Reading a nanobody's interface with a DUF1893 domain protein, swap by swap

The target is a DUF1893 domain-containing protein from a Clostridiales bacterium.

Target sequence: MRDLEIATERLKQSSHSLVIAKQGRILMSRQDGGIRPLFNTLSELGEDMRGSCVADKVIGKAAAALCVLGGVKGVYTPVMSRDAKGLLADNGIIHSTTLLVPGILNKDRSDLCPLEKLTADTDDYKDIYSIVKEFLGRPI

Starting nanobody, numbered straight along the chain: QVQLQESGGGLVQAGGSLRLSCAVSGITFSKLVMYWYRQAPGKQRELVAIIAKKGSTDYADSAKGRFTISRDNTKNTVYLQMDNLKPEDTAVYYCNANRRLTHYWGQGTQVTVSS

The predicted pose of the binder on its target:
Amino acid sequence: MRDLEIATERLKQSSHSLVIAKQGRILMSRQDGGIRPLFNTLSELGEDMRGSCVADKVIGKAAAALCVLGGVKGVYTPVMSRDAKGLLADNGIIHSTTLLVPGILNKDRSDLCPLEKLTADTDDYKDIYSIVKEFLGRPI
Amino acid sequence: QVQLQESGGGLVQAGGSLRLSCAVSGITFSKLVMYWYRQAPGKQRELVAIIAKKGSTDYADSAKGRFTISRDNTKNTVYLQMDNLKPEDTAVYYCNANRRLTHYWGQGTQVTVSS
């Protein structure tokens, strides 16, 4: 998949944490970590995100749900959670990872990251989107 | 019809405590993720705490260690226990629920912390 290779190579060869490719070109890249860049991209690109490929430094369940909602066709990450893999597979998204982990840890590595814990009870990507939105603190 | 009703606000001196409640009706409470927000005069609304369906919690840095969110699914109620209150905690506190892409808001309860 050409777009997935383009996004993956850019991610590996740069300081970027998020790269999105479509139709042979980079649509978007970000250096900021966490889920906020991907969340913002969903609204900024809108329909342009549909059919794109995403490379991100870490994909947990919450990030996978955003990719499903955005209509992404392929995902690469060096680190993917087991729940993220399941959600991407269930929604027909091609995915590749270097390391599959049980869950994404917080920066202390003492517990799961907050979004992994908050989303543990659901595989409904619309519920997960709403959890992420409220977690980031934006009112509707 | 879904209804969220906050209560327990009021005037309290710095260092004091308050317990806010939010009673939920018209929807299956056990399926909701519940949130507390606050909005101080002249400031944007900010997240205070989250509690997931089965009780996992997260807090804003400003609330961590002082505030505790909890839920009682038998009473369809979410709580915010606020300890060691400071004048900076003065705000209208809002209860919020999410189910899929639908959001439900309460009308808010005023908390005023005097020095």

Everything below, structures and outcomes alike, is computed: the verdicts come from how a model rates each interface, and nothing here has been measured.

Problem: The starting design is the first parent. In CDR1, its Y35 lies against the target's E134. What happens with Y35→H?

Solution: Y35→H is predicted to be strongly deleterious, so Y35 stays. The tyrosine rests its ring on E134, a helix residue. With histidine, the model finds no placement of the nanobody it can trust, so there are no new contacts to read. A likely reason is that histidine's smaller ring covers less of this surface.

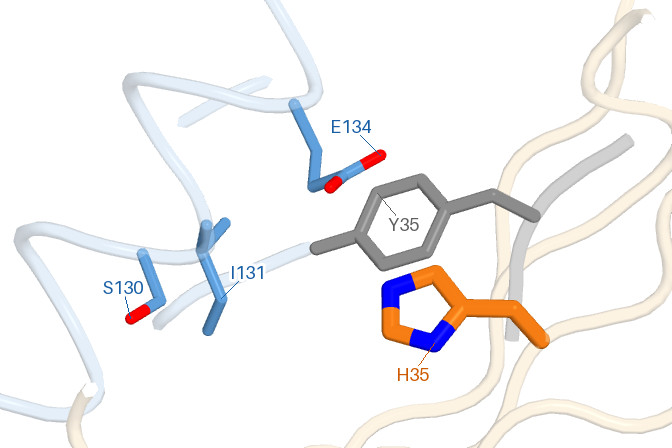
Close-up of Y35→H, with the old side chain in gray, the new one in orange and target residues S130, I131 and E134 in blue. Dashes in these pictures mark polar contacts in a single prediction; the text counts only contacts that most of the models share.

Problem: R100, in CDR3, forms a salt bridge with the target's D124 but also sits close to K126, which carries the same charge. Its backbone hydrogen-bonds to D127 and S130. Does R100→S help?

Solution: The calculation strongly disfavors this step, and the parent keeps R100. Serine is small and uncharged, so it can offer neither the salt bridge nor the clash of charges with K126. The modelled complex loses its definition, and even the backbone bonds can't be relied on. Losing the D124 partner may contribute, though the contacts alone do not settle it.

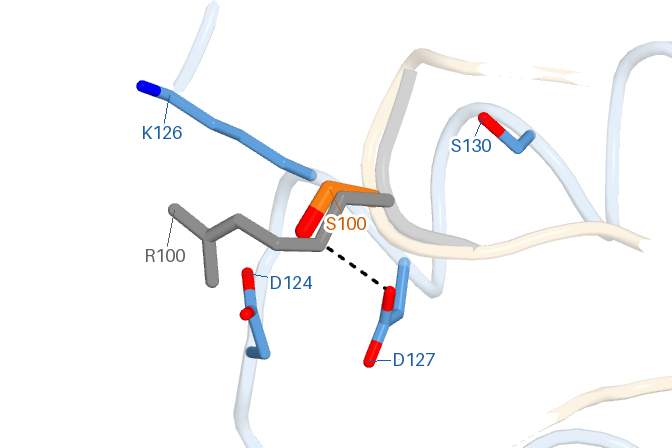
Close-up of R100→S, with target residues D124, K126, D127 and S130.

Problem: Next door in CDR3, L101 lies against K126 and Y129 of the target. How does the polar swap L101→T fare?

Solution: It is computed to be highly unfavorable, and L101 remains. Leucine gives a greasy surface to the ring of Y129 and the carbon chain of K126. Threonine is shorter and partly polar, which probably weakens that contact, and the model cannot dock the variant convincingly.

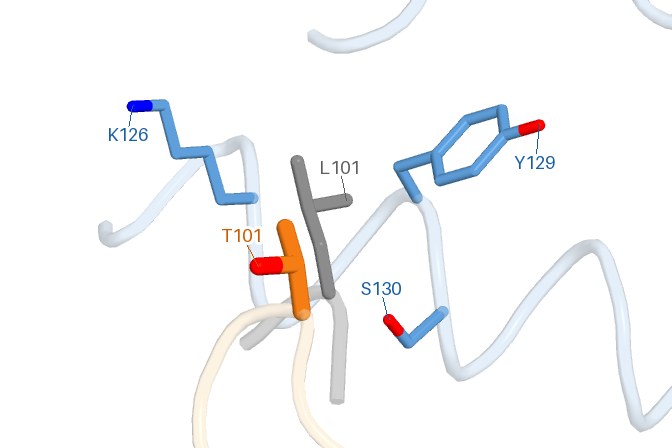
Close-up of L101→T, with target residues K126, Y129 and S130.

Problem: In CDR2, K54 touches the target's loop residue D121 and hydrogen-bonds to it through its own backbone. Would an aromatic side chain do as well, as in K54→Y?

Solution: The variant is expected to be a weaker binder, by a plain margin, so the parent is unchanged. Lysine places a positive charge near an acidic residue; tyrosine has none to offer. That is a plausible cause, but with no reliable placement for the variant, the fate of the backbone bond is unknown.

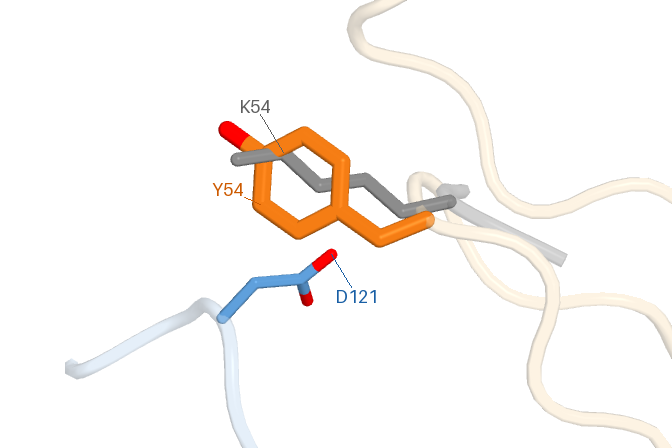
Close-up of K54→Y, with target residue D121.

Problem: Return to R100, still arginine in the parent. What if the side chain is removed altogether, with R100→G?

Solution: This step is predicted to be beneficial, and G100 is carried forward. The salt bridge with D124 goes, and so does the crowding of like charges at K126, while the backbone bonds to D127 and S130 persist. Elsewhere, A52 loses its contact with L118 and H103 its hydrogen bond to E134. Relief from K126 may help, but serine would bring that too and fared far worse, so something particular to glycine, perhaps its lack of a side chain, seems to matter.

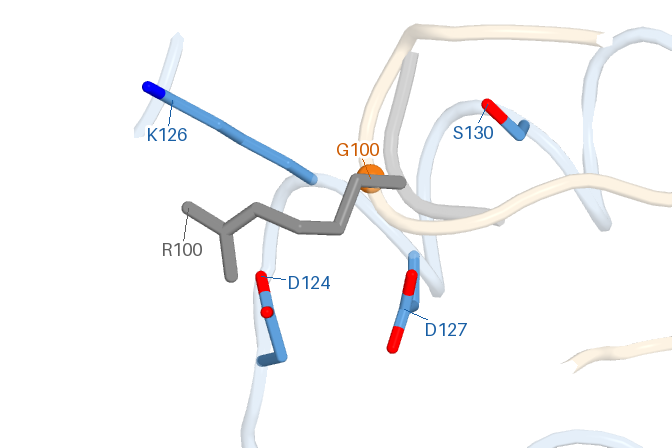
Close-up of R100→G, with target residues D124, K126, D127 and S130.

Problem: With G100 in the parent, turn to I50 in CDR2, which rests on the target's L118. Is the slightly smaller I50→V tolerated?

Solution: The calculation disfavors it heavily, and I50 stays. Valine still touches L118, and the model even shows extra contacts elsewhere: H103 with S130 and E134, and W105 with I140. The contact list therefore does not explain the drop. Valine is one carbon shorter, so a less well filled greasy contact is possible, but that is only a guess.

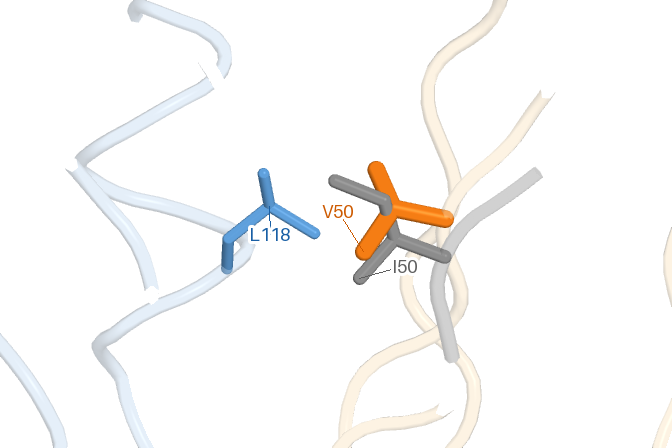
Close-up of I50→V, with target residue L118.

Problem: R99 in CDR3 formed a salt bridge with the target's D127 in the starting design, but in the current parent it only grazes that residue. Is it now expendable, as R99→T would test?

Solution: No; the swap is computed to be very unfavorable, and R99 is kept. Threonine carries no charge, and the model loses confidence in how the nanobody sits. A positive charge near acidic D127 may still be useful even without close contact, although so slight a touch hardly accounts for so large a loss.

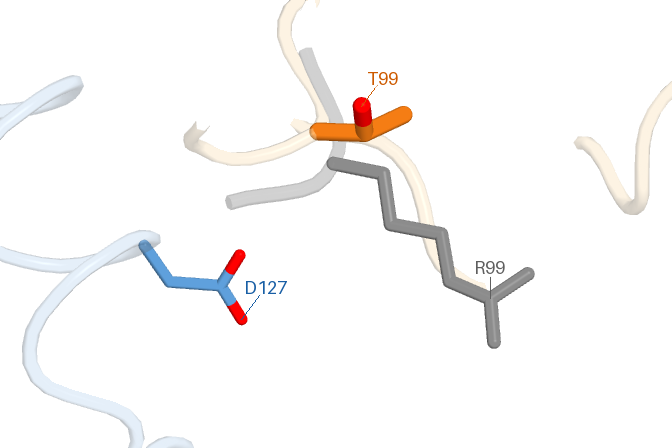
Close-up of R99→T, with target residue D127.

Problem: L101 still covers K126 and Y129. Threonine failed to replace it in the predictions; could a ring do so, with L101→H?

Solution: L101→H is expected to be a much weaker binder, so leucine holds its place. Histidine is larger than threonine but also polar, and again no dependable arrangement emerges. Both results fit the inference that this spot wants a greasy side chain.

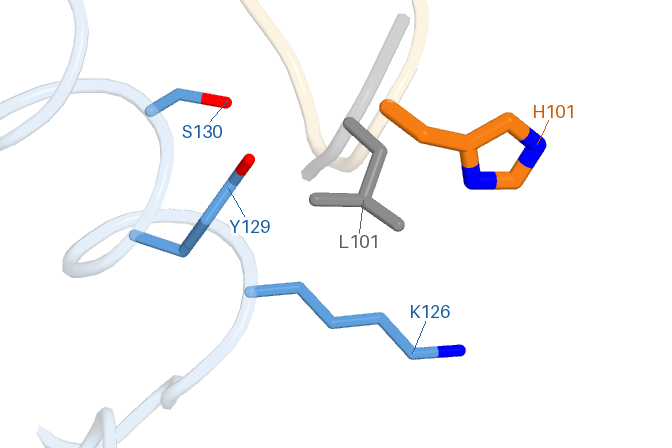
Close-up of L101→H, with the variant laid onto the parent's pose and target residues K126, Y129 and S130.

Problem: N98, at the start of the CDR3 contacts, sits against the target's S130. What does a greasy replacement do, as in N98→L?

Solution: This step is predicted to be severely deleterious, and N98 remains in the parent. The nanobody settles in a different position on the target, where L98 touches K117 instead of S130. Leucine cannot hydrogen-bond through its side chain, which makes it a poor match for a polar neighbor such as S130 and may be why the original arrangement is lost.

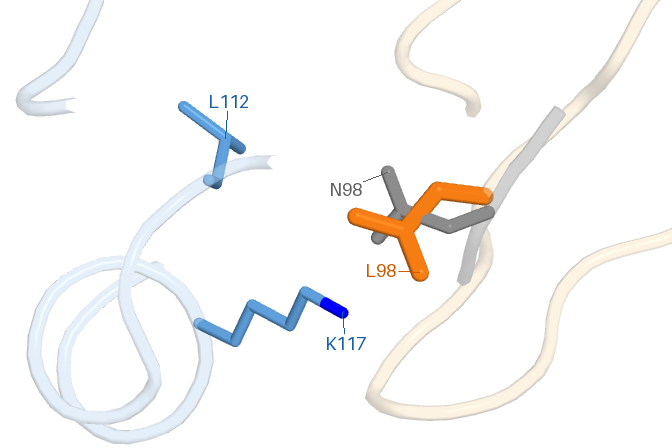
Close-up of N98→L, with the old binder laid onto the new pose and target residues L112 and K117.

Problem: H103, late in CDR3, lies against the target's E134. Can a purely greasy side chain take over, with H103→L?

Solution: The calculation turns strongly against it, and H103 stays. Histidine is polar and can suit an acidic neighbor; leucine offers E134 neither charge nor hydrogen bonding. That mismatch is the likeliest reason the model no longer places the binder with any certainty.

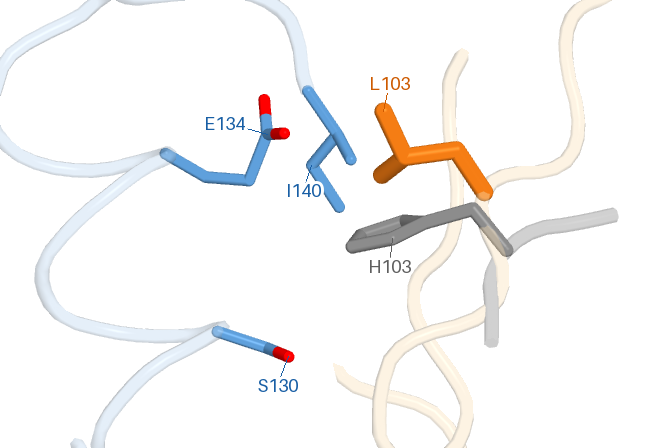
Close-up of H103→L, with target residues S130, E134 and I140.

Problem: Position 100 is now glycine, bonded through its backbone to D127 and S130. Does a modest greasy side chain fit there, as in G100→V?

Solution: G100→V is computed to be far less favorable, so the parent keeps glycine. Valine adds bulk and stiffens the backbone, either of which could disturb those two bonds, and the modelled interface is no longer trustworthy. Together with the poor serine result, this suggests that even small side chains are unwelcome here.

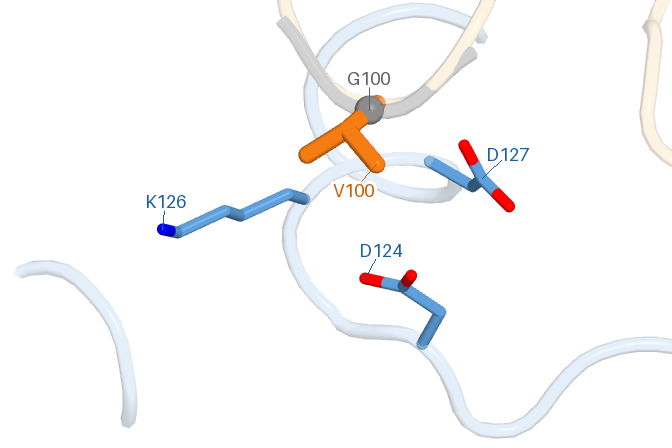
Close-up of G100→V, with the variant laid onto the parent's pose and target residues D124, K126 and D127.

Problem: N98 still touches S130. Glutamine has the same amide group on a longer chain. What does N98→Q bring?

Solution: It is favored by the calculation, and Q98 joins G100 in the parent. The contact with S130 is kept, and the side chain gains a hydrogen bond to D127. The extra length plausibly provides that reach, while the amide stays polar, unlike the leucine tried earlier.

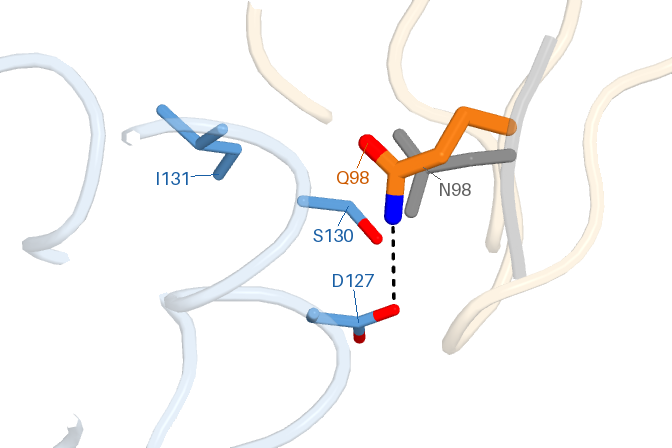
Close-up of N98→Q, with target residues D127, S130 and I131.

Problem: A52 in CDR2 makes only faint contact with the target's L118 and D121. Is A52→P harmless?

Solution: Far from it: the swap is predicted to be strongly deleterious, and A52 stays. So little contact is at stake that its loss can hardly be the cause. Proline restricts the backbone, and may reshape the loop that carries I50, K53 and K54; the model gives no reliable structure to check this against.

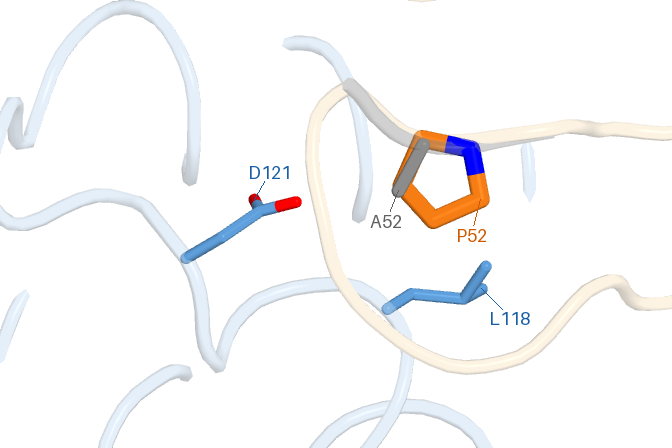
Close-up of A52→P, with the variant laid onto the parent's pose and target residues L118 and D121.

Problem: D58, at the far end of CDR2, touches L118 and F135 and forms a salt bridge with the target's R138. Is it worth giving up that charge for a large ring, with D58→F?

Solution: Yes, by this prediction: the variant is expected to be a stronger binder, and F58 enters the parent beside Q98 and G100. The salt bridge disappears, but the ring covers P114 as well as L118 and F135. A greasy aromatic side chain suits these three nonpolar residues, which probably outweighs the lost charge pair.

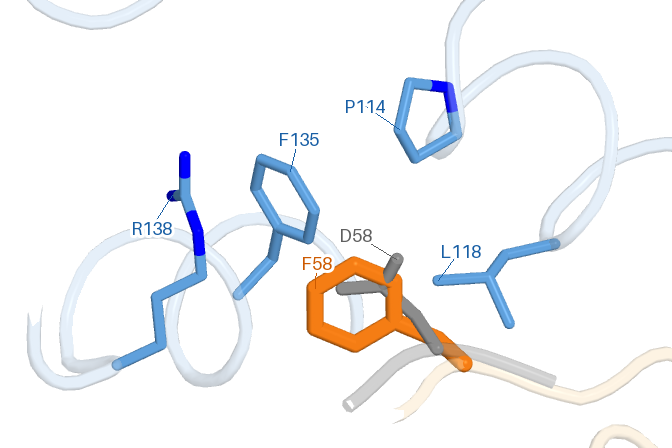
Close-up of D58→F, with target residues P114, L118, F135 and R138.

Problem: If greasiness is what counts at position 58, leucine should serve too. Does F58→L hold up?

Solution: It is computed to be much less favorable, and F58 is retained. Leucine touches the same three residues, P114, L118 and F135, so the list of contacts does not separate the two. The difference may lie in the aromatic ring, which is flat and broader than leucine's side chain.

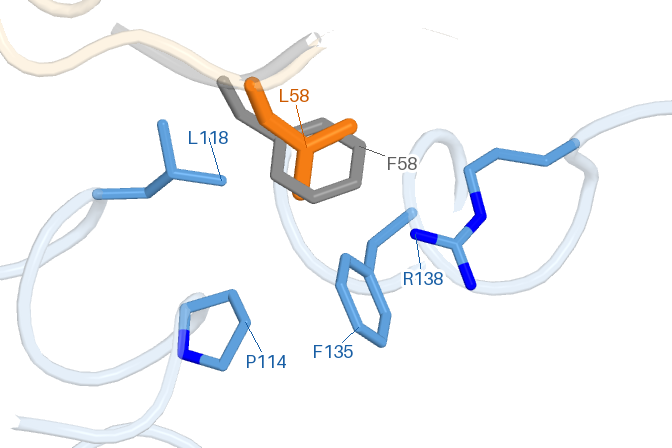
Close-up of F58→L, with target residues P114, L118, F135 and R138.

The best design overall is therefore the last parent, which differs from the start by R100→G + N98→Q + D58→F. It is predicted to be a far stronger binder than the starting nanobody, with a confidently modelled interface.

Final sequence: QVQLQESGGGLVQAGGSLRLSCAVSGITFSKLVMYWYRQAPGKQRELVAIIAKKGSTFYADSAKGRFTISRDNTKNTVYLQMDNLKPEDTAVYYCNAQRGLTHYWGQGTQVTVSS

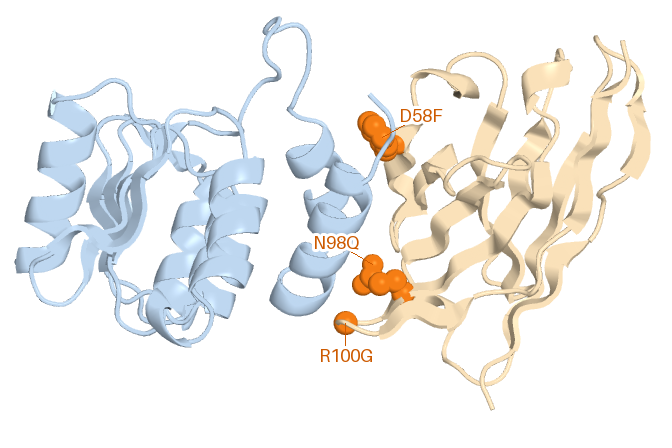
The whole final complex, with the target in pale blue, the binder in pale orange and the side chains that differ from the start as orange spheres.

What does this target want from a binder? The predictions favor a greasy CDR2 patch over P114, L118 and F135: an aromatic ring at 58, where leucine falls short, and isoleucine at 50, where even valine costs a great deal for reasons the contacts do not show. Beside it, K54 suits acidic D121 better than tyrosine does, and A52 should not become proline.

In CDR3, position 98 calls for a polar side chain long enough to reach D127 while touching S130; leucine is to be avoided. Position 100 favors glycine, with its backbone bonded to D127 and S130, over arginine, serine or valine. Position 101 needs leucine's greasy surface against K126 and Y129, not threonine or histidine. R99 is best kept near D127, though its role is less clear.

Around E134, the predictions favor keeping Y35 and H103 over the replacements tried, histidine and leucine respectively. V33 against I131, Y37 with E134, K53 with D127 and S56 with K117 also contribute modelled contacts, but no swap tested them, so their importance remains open.